The binder covers a largely helical surface of Avd, a protein from a bacterial diversity-generating retroelement, where nonpolar side chains lie among charged ones. It is a nanobody of 122 residues, numbered here sequentially, like the target, rather than by an antibody scheme. All structures and binding effects below are computed estimates that only experiments could confirm.

Target sequence: MAEDLKLVQKSYDLCQWMFAHTNKFPKSHRFSIAVRIEVLFLDFLEAVSLAEYRRNKLPLLQKADEQLFRLRLLVRLSHAMKFINTNSYEFAAQGLNELGRILGGLIKKQPAA

Starting binder: EVQVVESGGGLVQPGGSLRLSCAASGFSFSFGPGAVGWYRQAPGNQHERVAIISSSGIKHYPDSVKGRFTISRDNAKNTGYLQMNSLKSEDTAVYYCATVPRNRGGGIRIYWGQGTQVTVSS

Predicted structure:
């Protein structure tokens, strides 16, 4: 589906951008907040990528939605703690919101189990 | 009581190679559902992720090591690896492994080793 392919591509692009930024976090917080963001994004990428190939996509898409929620929280915390500037925060927030919109549409199109 | 132990560090000349190992153990510990990452701290407070690999094999490297470092994992042995080639003096650091198994509730728990010293010097 065009939306599935769009979701995976946009997720990969945002992931690469995000990882470049988490690697710049101050040393005092790099080991906890940055690692958590990185792992959540890899988990998200895995879930959305596997959903492309599954007949029953809904559990993977719902898992991805949970990971996205957690990513939004940590990105907001990172901005509040000044680990990323306002321009970077806005870019990340807009990217995560776009992923969430696409993901939500895909979830609504899934048949009830 | 999960234990994470790095090994394979040492002194090497510029241009040389080292292979770091990250062995994880503990009662009922399983490596497979989680991620493995390698981090380094150079003198002068440079903390940097140099590699991370997901449970599905998705890898990421910063530009500073891309093409020289390769992360891998052996889930049967609960061991992660970092192959470091074409080493430079700038790679001198303590290298730390992080293992990030997933629990059933979706929480993230990070287990760190104590580090292994890598020194690149003539």
């Amino acid at each position: 589906m065009a939306e599935d392919l769009k979701l995976v591509q946009k997720s990969y692009d945002l992931c690469q951008w995000m990882f470049a930024h988490t690697n710049k976090f101050p040393k005092s917080h790099r080991f906890s907040i940055a690692v958590r963001i990185e792992v959540l994004f890899l988990d998200f990428l895995e879930a959305v990528s596997l959903a492309e190939y599954r007949r029953n996509k809904l559990p993977l898409l719902q898992k991805a939605d949970e990971q996205l929620f957690r990513l939004r929280l940590l990105v907001r915390l990172s901005h509040a703690m000044k680990f990323i500037n306002t321009n970077s925060y806005e870019f990340a927030a807009q990217g995560l919101n776009e992923l969430g919109r696409i993901l939500g549409g895909l979830i609504k199109k899934q048949p009830a189990a | 009581e999960v234990q994470v132990v790095e090994s394979g560090g040492g002194l090497v000349q510029p241009g040389g190679s080292l292979r770091l190992s990250c062995a994880a153990s503990g009662f009922s510990f399983s490596f497979g559902p989680g991620a493995v990452g390698w981090y380094r701290q150079a003198p002068g407070n440079q903390h940097e992720r140099v590699a991370i690999i997901s449970s599905s094999g998705i890898k990421h490297y910063p530009d500073s090591v891309k093409g020289r470092f390769t992360i891998s994992r052996d889930n049967a042995k609960n061991t992660g690896y970092l192959q470091m080639n074409s080493l430079k003096s700038e790679d001198t650091a303590v290298y730390y492994c992080a293992t990030v198994p997933r629990n059933r509730g979706g929480g993230i728990r990070i287990y760190w080793g104590q580090g292994t010293q890598v020194t690149v010097s003539s």

In the starting model, the binder's CDR2 loop lies against target Phe19, Leu42, Leu45 and Glu46, while CDR3 reaches target Val35, Arg36, Val39, Leu40, Asp43 and Arg70. The framework also takes part, with binder Tyr39 and Arg49 both engaging target Glu38. Each round makes substitutions in the baseline, the best binder so far, beginning with this one.

## Round 1: I110L

Problem: How should the I110L variant rank against the baseline in predicted binding?

Solution: Below it. In CDR3, Ile110 rests against target Val35 and Arg36, but with leucine the binder cannot be placed reliably. Since the two side chains are equal in size and similarly nonpolar, the position of the branch probably matters. Ile110 stays.

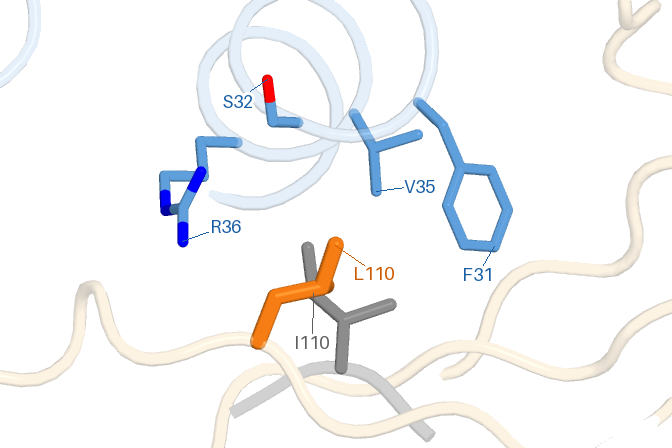
I110L beside target Phe31, Ser32, Val35 and Arg36, with the old side chain gray, the new one orange and target residues blue. Only one of the repeated predictions is pictured each time, with dashes for its possible hydrogen bonds; some don't hold up in repeat predictions, and the text doesn't count them.

## Round 2: S56T

Problem: Would the S56T variant be expected to bind better or worse than the baseline?

Solution: Neither; the prediction is about the same. Ser56 in CDR2 touches target Glu46, and threonine keeps that contact while adding a hydrogen bond to it. Such a bond may gain little when it merely replaces bonds to water. The substitution is not kept.

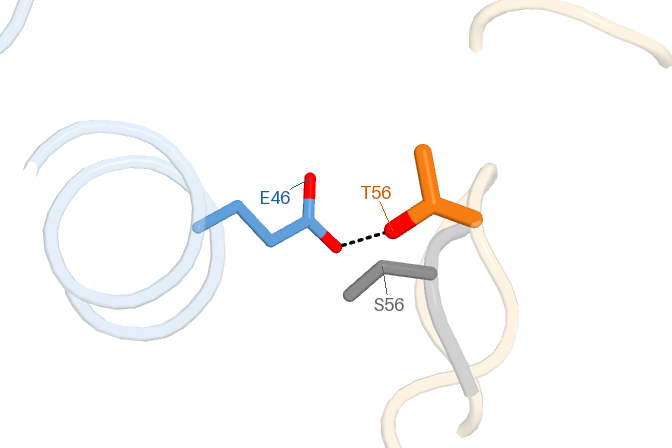
S56T beside target Glu46.

## Round 3: I108W

Problem: Should the I108W variant be considered a downgrade from the baseline?

Solution: Yes, a predicted downgrade. Ile108 in CDR3 lies against target Leu40, and its backbone hydrogen-bonds to target Arg36. The tryptophan variant gives no dependable model of the complex, perhaps because the bulky ring displaces the loop. Ile108 stays.

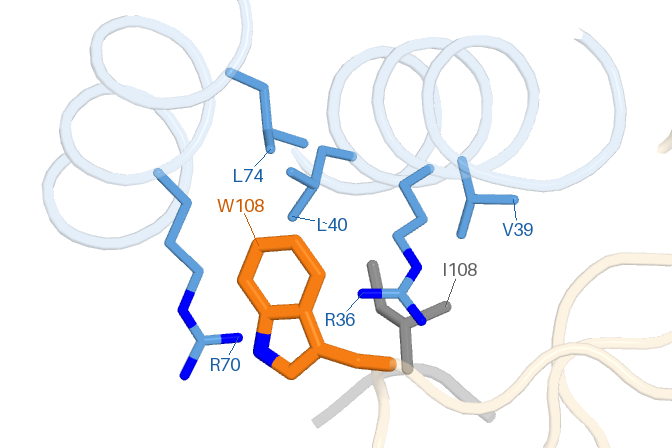
I108W among target Arg36, Val39, Leu40, Arg70 and Leu74.

## Round 4: R102W+I108L

Problem: Would the R102W+I108L variant outcompete the baseline for the target?

Solution: No, it is predicted to lose, and its placement is uncertain. Arg102 in CDR3 forms a salt bridge with target Asp43, though it also sits near the like charge of target Arg70. Neutral tryptophan would remove both attraction and repulsion, while leucine reshapes the side chain facing target Leu40. Either could be responsible, and both are dropped.

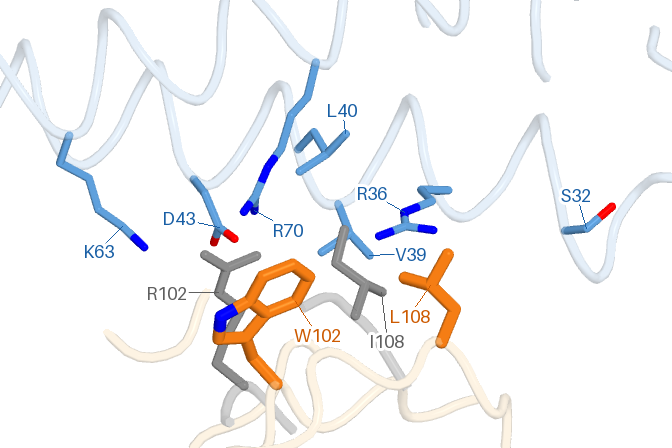
R102W+I108L near target Arg36, Leu40, Asp43 and Arg70.

## Round 5: H60F+R109N

Problem: Is H60F+R109N an upgrade?

Solution: Yes, a predicted upgrade, and it becomes the baseline. His60 in CDR2 touches only target Phe19, whereas phenylalanine spreads across target Tyr12, Cys15, Gln16, Phe19 and Leu42. Binder Ser54 also gains a hydrogen bond to target Glu46. Position 109 in CDR3 has no lasting target contact before or after. A nonpolar ring suiting this largely nonpolar patch is the likelier explanation, but neither substitution is tested alone.

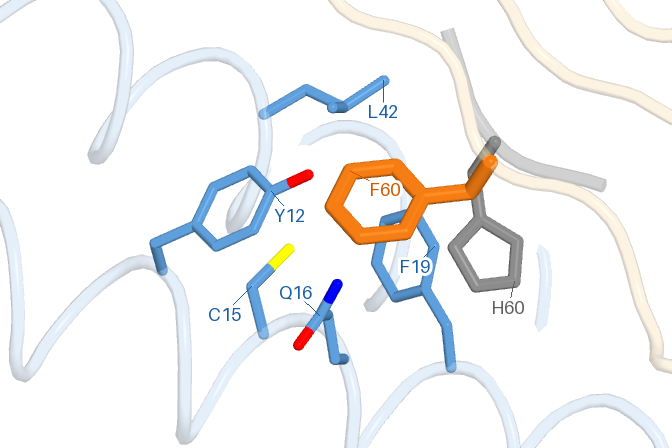
H60F against target Tyr12, Cys15, Gln16, Phe19 and Leu42.

## Round 6: S54I+F60Y

Problem: Does S54I+F60Y weaken or strengthen predicted binding?

Solution: It weakens it greatly, leaving no trustworthy arrangement of the complex. In CDR2, isoleucine lacks the hydroxyl that Ser54 offers target Glu46, while tyrosine brings a hydroxyl into the patch around target Phe19 and Leu42. The cost may come from a lost hydrogen bond, a buried polar group, or both. The baseline stands.

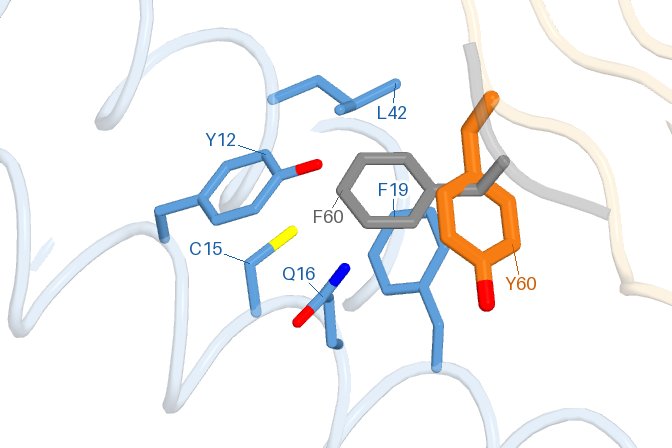
F60Y against target Tyr12, Cys15, Gln16, Phe19 and Leu42.

## Round 7: I52L

Problem: Where should the I52L variant rank against the baseline?

Solution: Far below it in predicted binding. Ile52 in CDR2 contacts target Phe19 and Leu42, which binder Phe60 also touches. With leucine, no clear binding position emerges. So large an effect from moving a methyl group suggests a closely fitted site, and Ile52 stays.

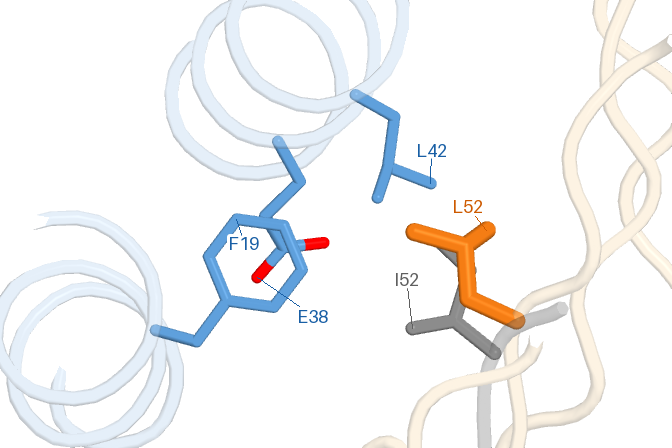
I52L beside target Phe19, Glu38 and Leu42.

## Round 8: F60E

Problem: Would the F60E variant be expected to bind better or worse than the baseline?

Solution: Worse. Glutamate at this CDR2 position still touches target Phe19 but gives up target Tyr12, Cys15, Gln16 and Leu42. Binder Ser54 loses its hydrogen bond to target Glu46, although binder Ile58 gains contact with that residue. A carboxylate seems a poor replacement for a broad nonpolar ring, so Phe60 stays.

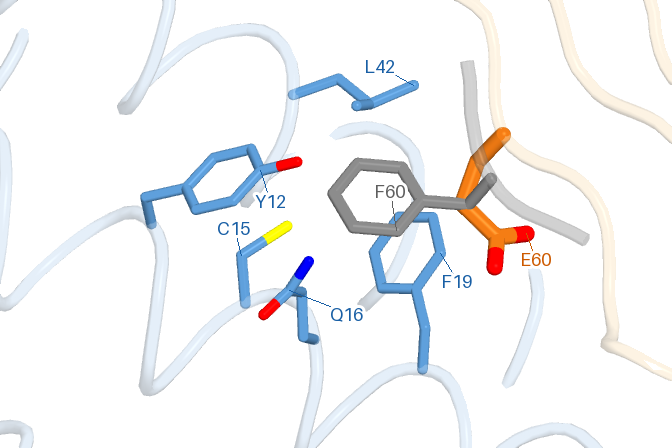
F60E near target Tyr12, Cys15, Gln16, Phe19 and Leu42.

## Round 9: I52W

Problem: Should I52W count as a downgrade from the baseline?

Solution: Yes, a large predicted downgrade, and it is discarded. The variant has no reliable modelled position, so its contacts are unknown. Tryptophan is probably too big for the space Ile52 fills against target Phe19 and Leu42. Together with I52L, this suggests that hydrophobicity alone is not enough.

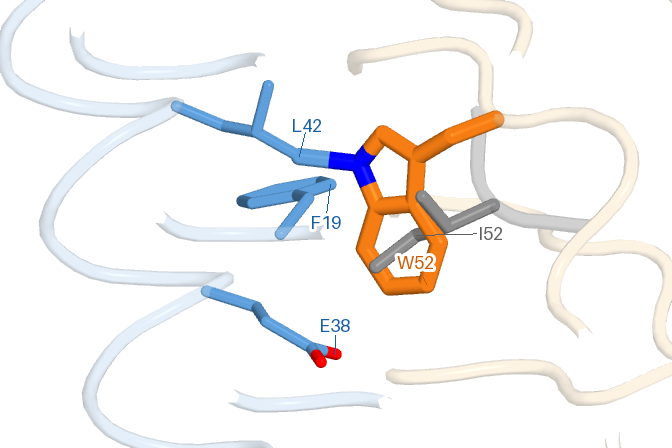
I52W beside target Phe19, Glu38 and Leu42.

## Round 10: I52R+S56H

Problem: Would the I52R+S56H variant outcompete the baseline?

Solution: No, it is predicted to lose by a wide margin, with its docking unresolved. Arginine puts a long, charged side chain where Ile52 meets nonpolar target Phe19 and Leu42, and histidine replaces the serine beside target Glu46. Earlier results make position 52 the main suspect, though the two CDR2 changes are not separated. Neither is kept.

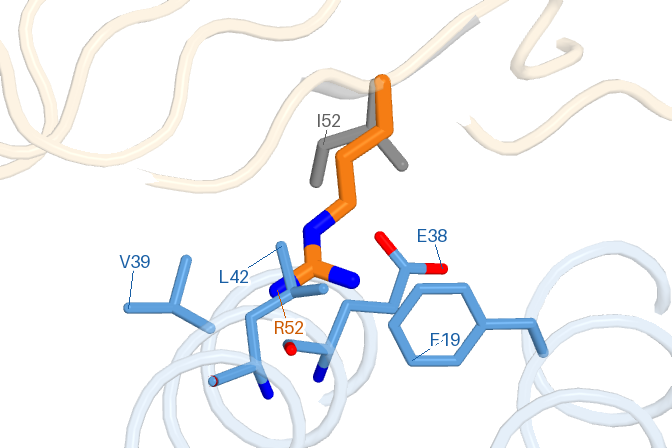
I52R, with the variant laid onto the earlier design's pose, near target Phe19, Glu38, Val39 and Leu42.

## Round 11: G106A+I110P

Problem: Is G106A+I110P an upgrade?

Solution: No, it is a steep predicted downgrade, with no convincing complex. In the baseline's CDR3, the Gly106 backbone hydrogen-bonds to target Arg70 and Ile110 touches target Val35. Alanine narrows glycine's range of backbone angles, and proline locks the backbone and removes an amide hydrogen. Either might distort the loop, and both are dropped.

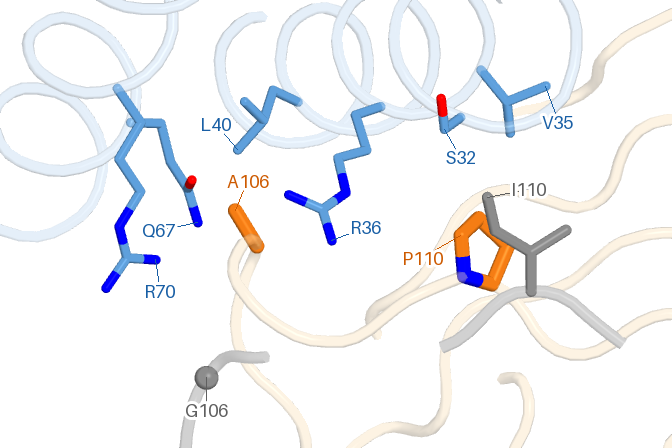
G106A+I110P near target Val35, Arg36, Leu40 and Arg70.

## Round 12: I52L+R102S

Problem: Does I52L+R102S weaken or strengthen predicted binding?

Solution: It weakens it sharply, and the binder's position becomes uncertain. Leucine again alters the side chain facing target Phe19 and Leu42, and serine cannot reproduce the Arg102 salt bridge to target Asp43. Because I52L alone is already very costly, this says little about that bridge's worth. The baseline stands.

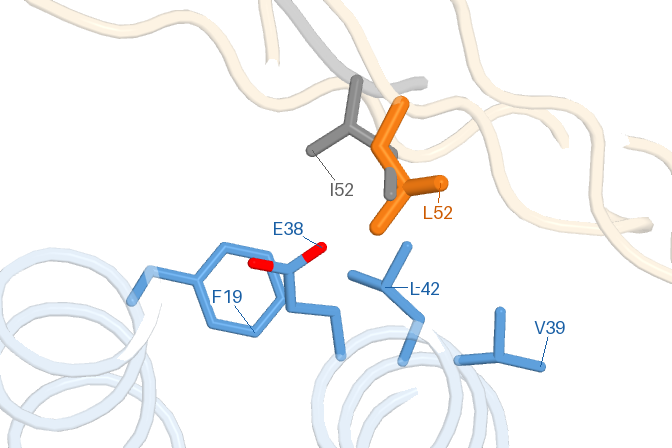
I52L near target Phe19, Glu38, Val39 and Leu42.

## Round 13: G106D

Problem: How should the G106D variant rank against the baseline?

Solution: Below it in predicted binding. An aspartate in CDR3 could in principle pair with target Arg70, but in the model it only grazes that residue, and the backbone hydrogen bond made by Gly106 disappears. Glycine's flexibility may be what lets the backbone approach. Gly106 stays.

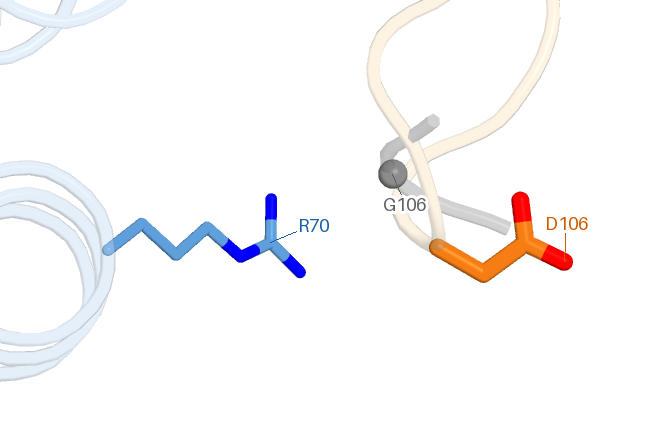
G106D beside target Arg70.

## Round 14: I108L+I110V

Problem: Should the I108L+I110V variant be considered a downgrade?

Solution: Yes, a predicted downgrade, so it is set aside. Leu108 keeps the backbone hydrogen bond to target Arg36 and the contact with target Leu40, and adds packing against Arg36. Val110 still touches target Val35. These CDR3 contacts do not explain the result; the only lost interaction is elsewhere, the hydrogen bond from binder Ser54 to target Glu46.

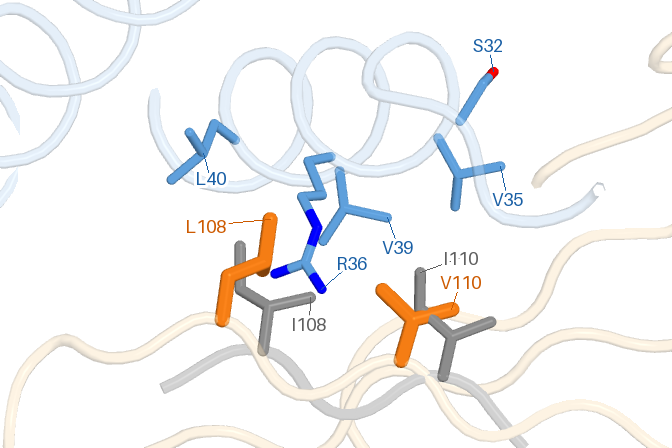
I108L+I110V along target Ser32, Val35, Arg36, Val39 and Leu40.

## Round 15: S55T+F60A

Problem: Would the S55T+F60A variant outcompete the baseline?

Solution: No, it is expected to lose heavily, and it finds no well-defined place on the target. In CDR2, Ser55 hydrogen-bonds to target Glu46 through both backbone and side chain, which threonine's extra methyl might disturb. Alanine removes the ring covering the patch around target Phe19. That loss is a plausible cause, given F60E, but it is not isolated. Neither substitution is kept.

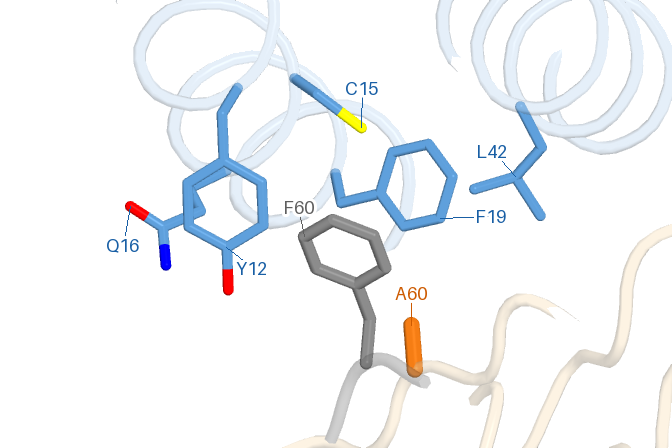
F60A near target Tyr12, Cys15, Gln16, Phe19 and Leu42.

## Round 16: I110T

Problem: Is I110T an upgrade?

Solution: No, it is a large predicted downgrade, with no dependable bound structure. Threonine branches at the same carbon as isoleucine but is smaller and polar, which probably suits target Val35 poorly. Since leucine also falls short, this CDR3 position appears sensitive to both shape and polarity. Ile110 stays.

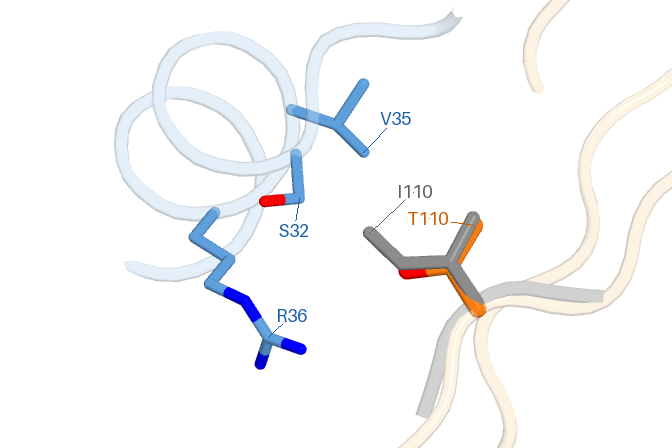
I110T, with the variant laid onto the earlier design's pose, near target Ser32, Val35 and Arg36.

## Round 17: S56R

Problem: Does S56R weaken or strengthen predicted binding?

Solution: It strengthens it, and the variant becomes the baseline. Arg56 keeps serine's contact with target Glu46, adds a backbone hydrogen bond to it and reaches target Leu50. Nearby in CDR2, Ile58 also comes against target Glu46. The gain arises despite the like charge of target Arg54 close by. As threonine makes little difference here, arginine's longer reach may be what helps.

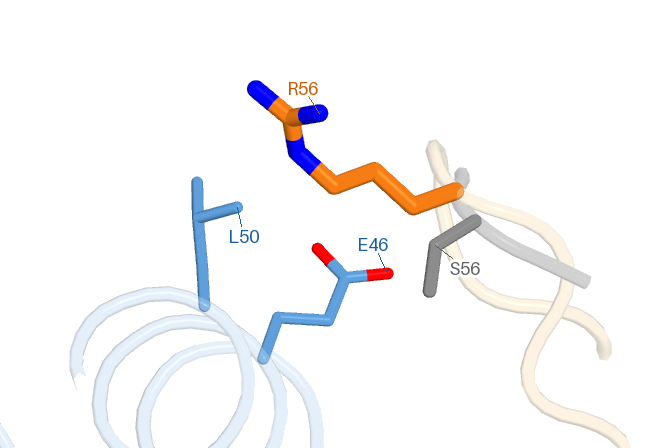
S56R beside target Glu46 and Leu50.

## Round 18: G32S+V36I

Problem: How should the G32S+V36I variant rank against the baseline?

Solution: Above it in predicted binding, and both substitutions are kept. Neither CDR1 position makes a persistent target contact before or after, so contacts do not explain the gain. Serine might restrain the loop, or isoleucine might improve the binder's internal packing, but their effects cannot be told apart.

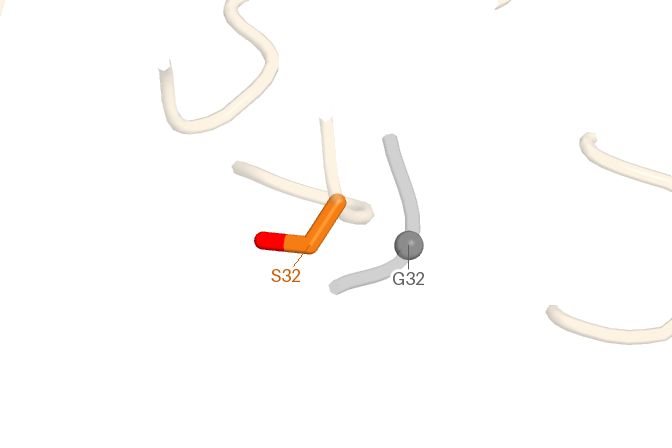
G32S, with no target residue close enough to be drawn.

## The best design

The best design carries G32S+V36I+S56R+H60F+R109N. Its predicted binding is far better than that of the starting binder, although the interface is modelled with only moderate confidence.

Final binder: EVQVVESGGGLVQPGGSLRLSCAASGFSFSFSPGAIGWYRQAPGNQHERVAIISSRGIKFYPDSVKGRFTISRDNAKNTGYLQMNSLKSEDTAVYYCATVPRNRGGGINIYWGQGTQVTVSS

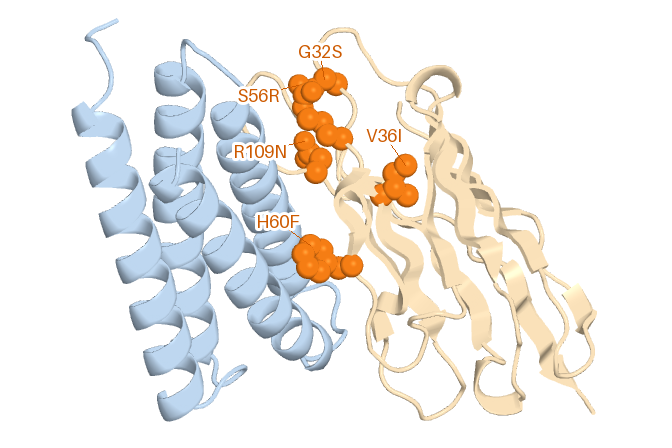
The whole final complex, with the target pale blue, the binder pale orange and side chains that differ from the start as orange spheres.

## What this target wants

The predictions favor closely fitted nonpolar side chains over target Phe19 and Leu42: phenylalanine at binder position 60 and isoleucine at 52. Around target Glu46, they favor hydrogen bonds from binder Ser54 and Ser55, with Arg56 extending to target Leu50.

In CDR3, the preferred design keeps Gly106 for its backbone bond to target Arg70, Ile108 against target Arg36 and Leu40, and Ile110 against target Val35. It also retains the salt bridge from binder Arg102 to target Asp43 and the bonds from framework Tyr39 and Arg49 to target Glu38, though their individual worth is untested. Binder Ser32 and Ile36 are favored as a pair, apparently acting indirectly.

The predictions argue against a negative charge at binder position 60 or 106, tryptophan's bulk at 52 or 108, and polar threonine at 110. Even swapping isoleucine for leucine is disfavored at 52 and 110, which suggests that this surface selects for side-chain shape as well as hydrophobicity.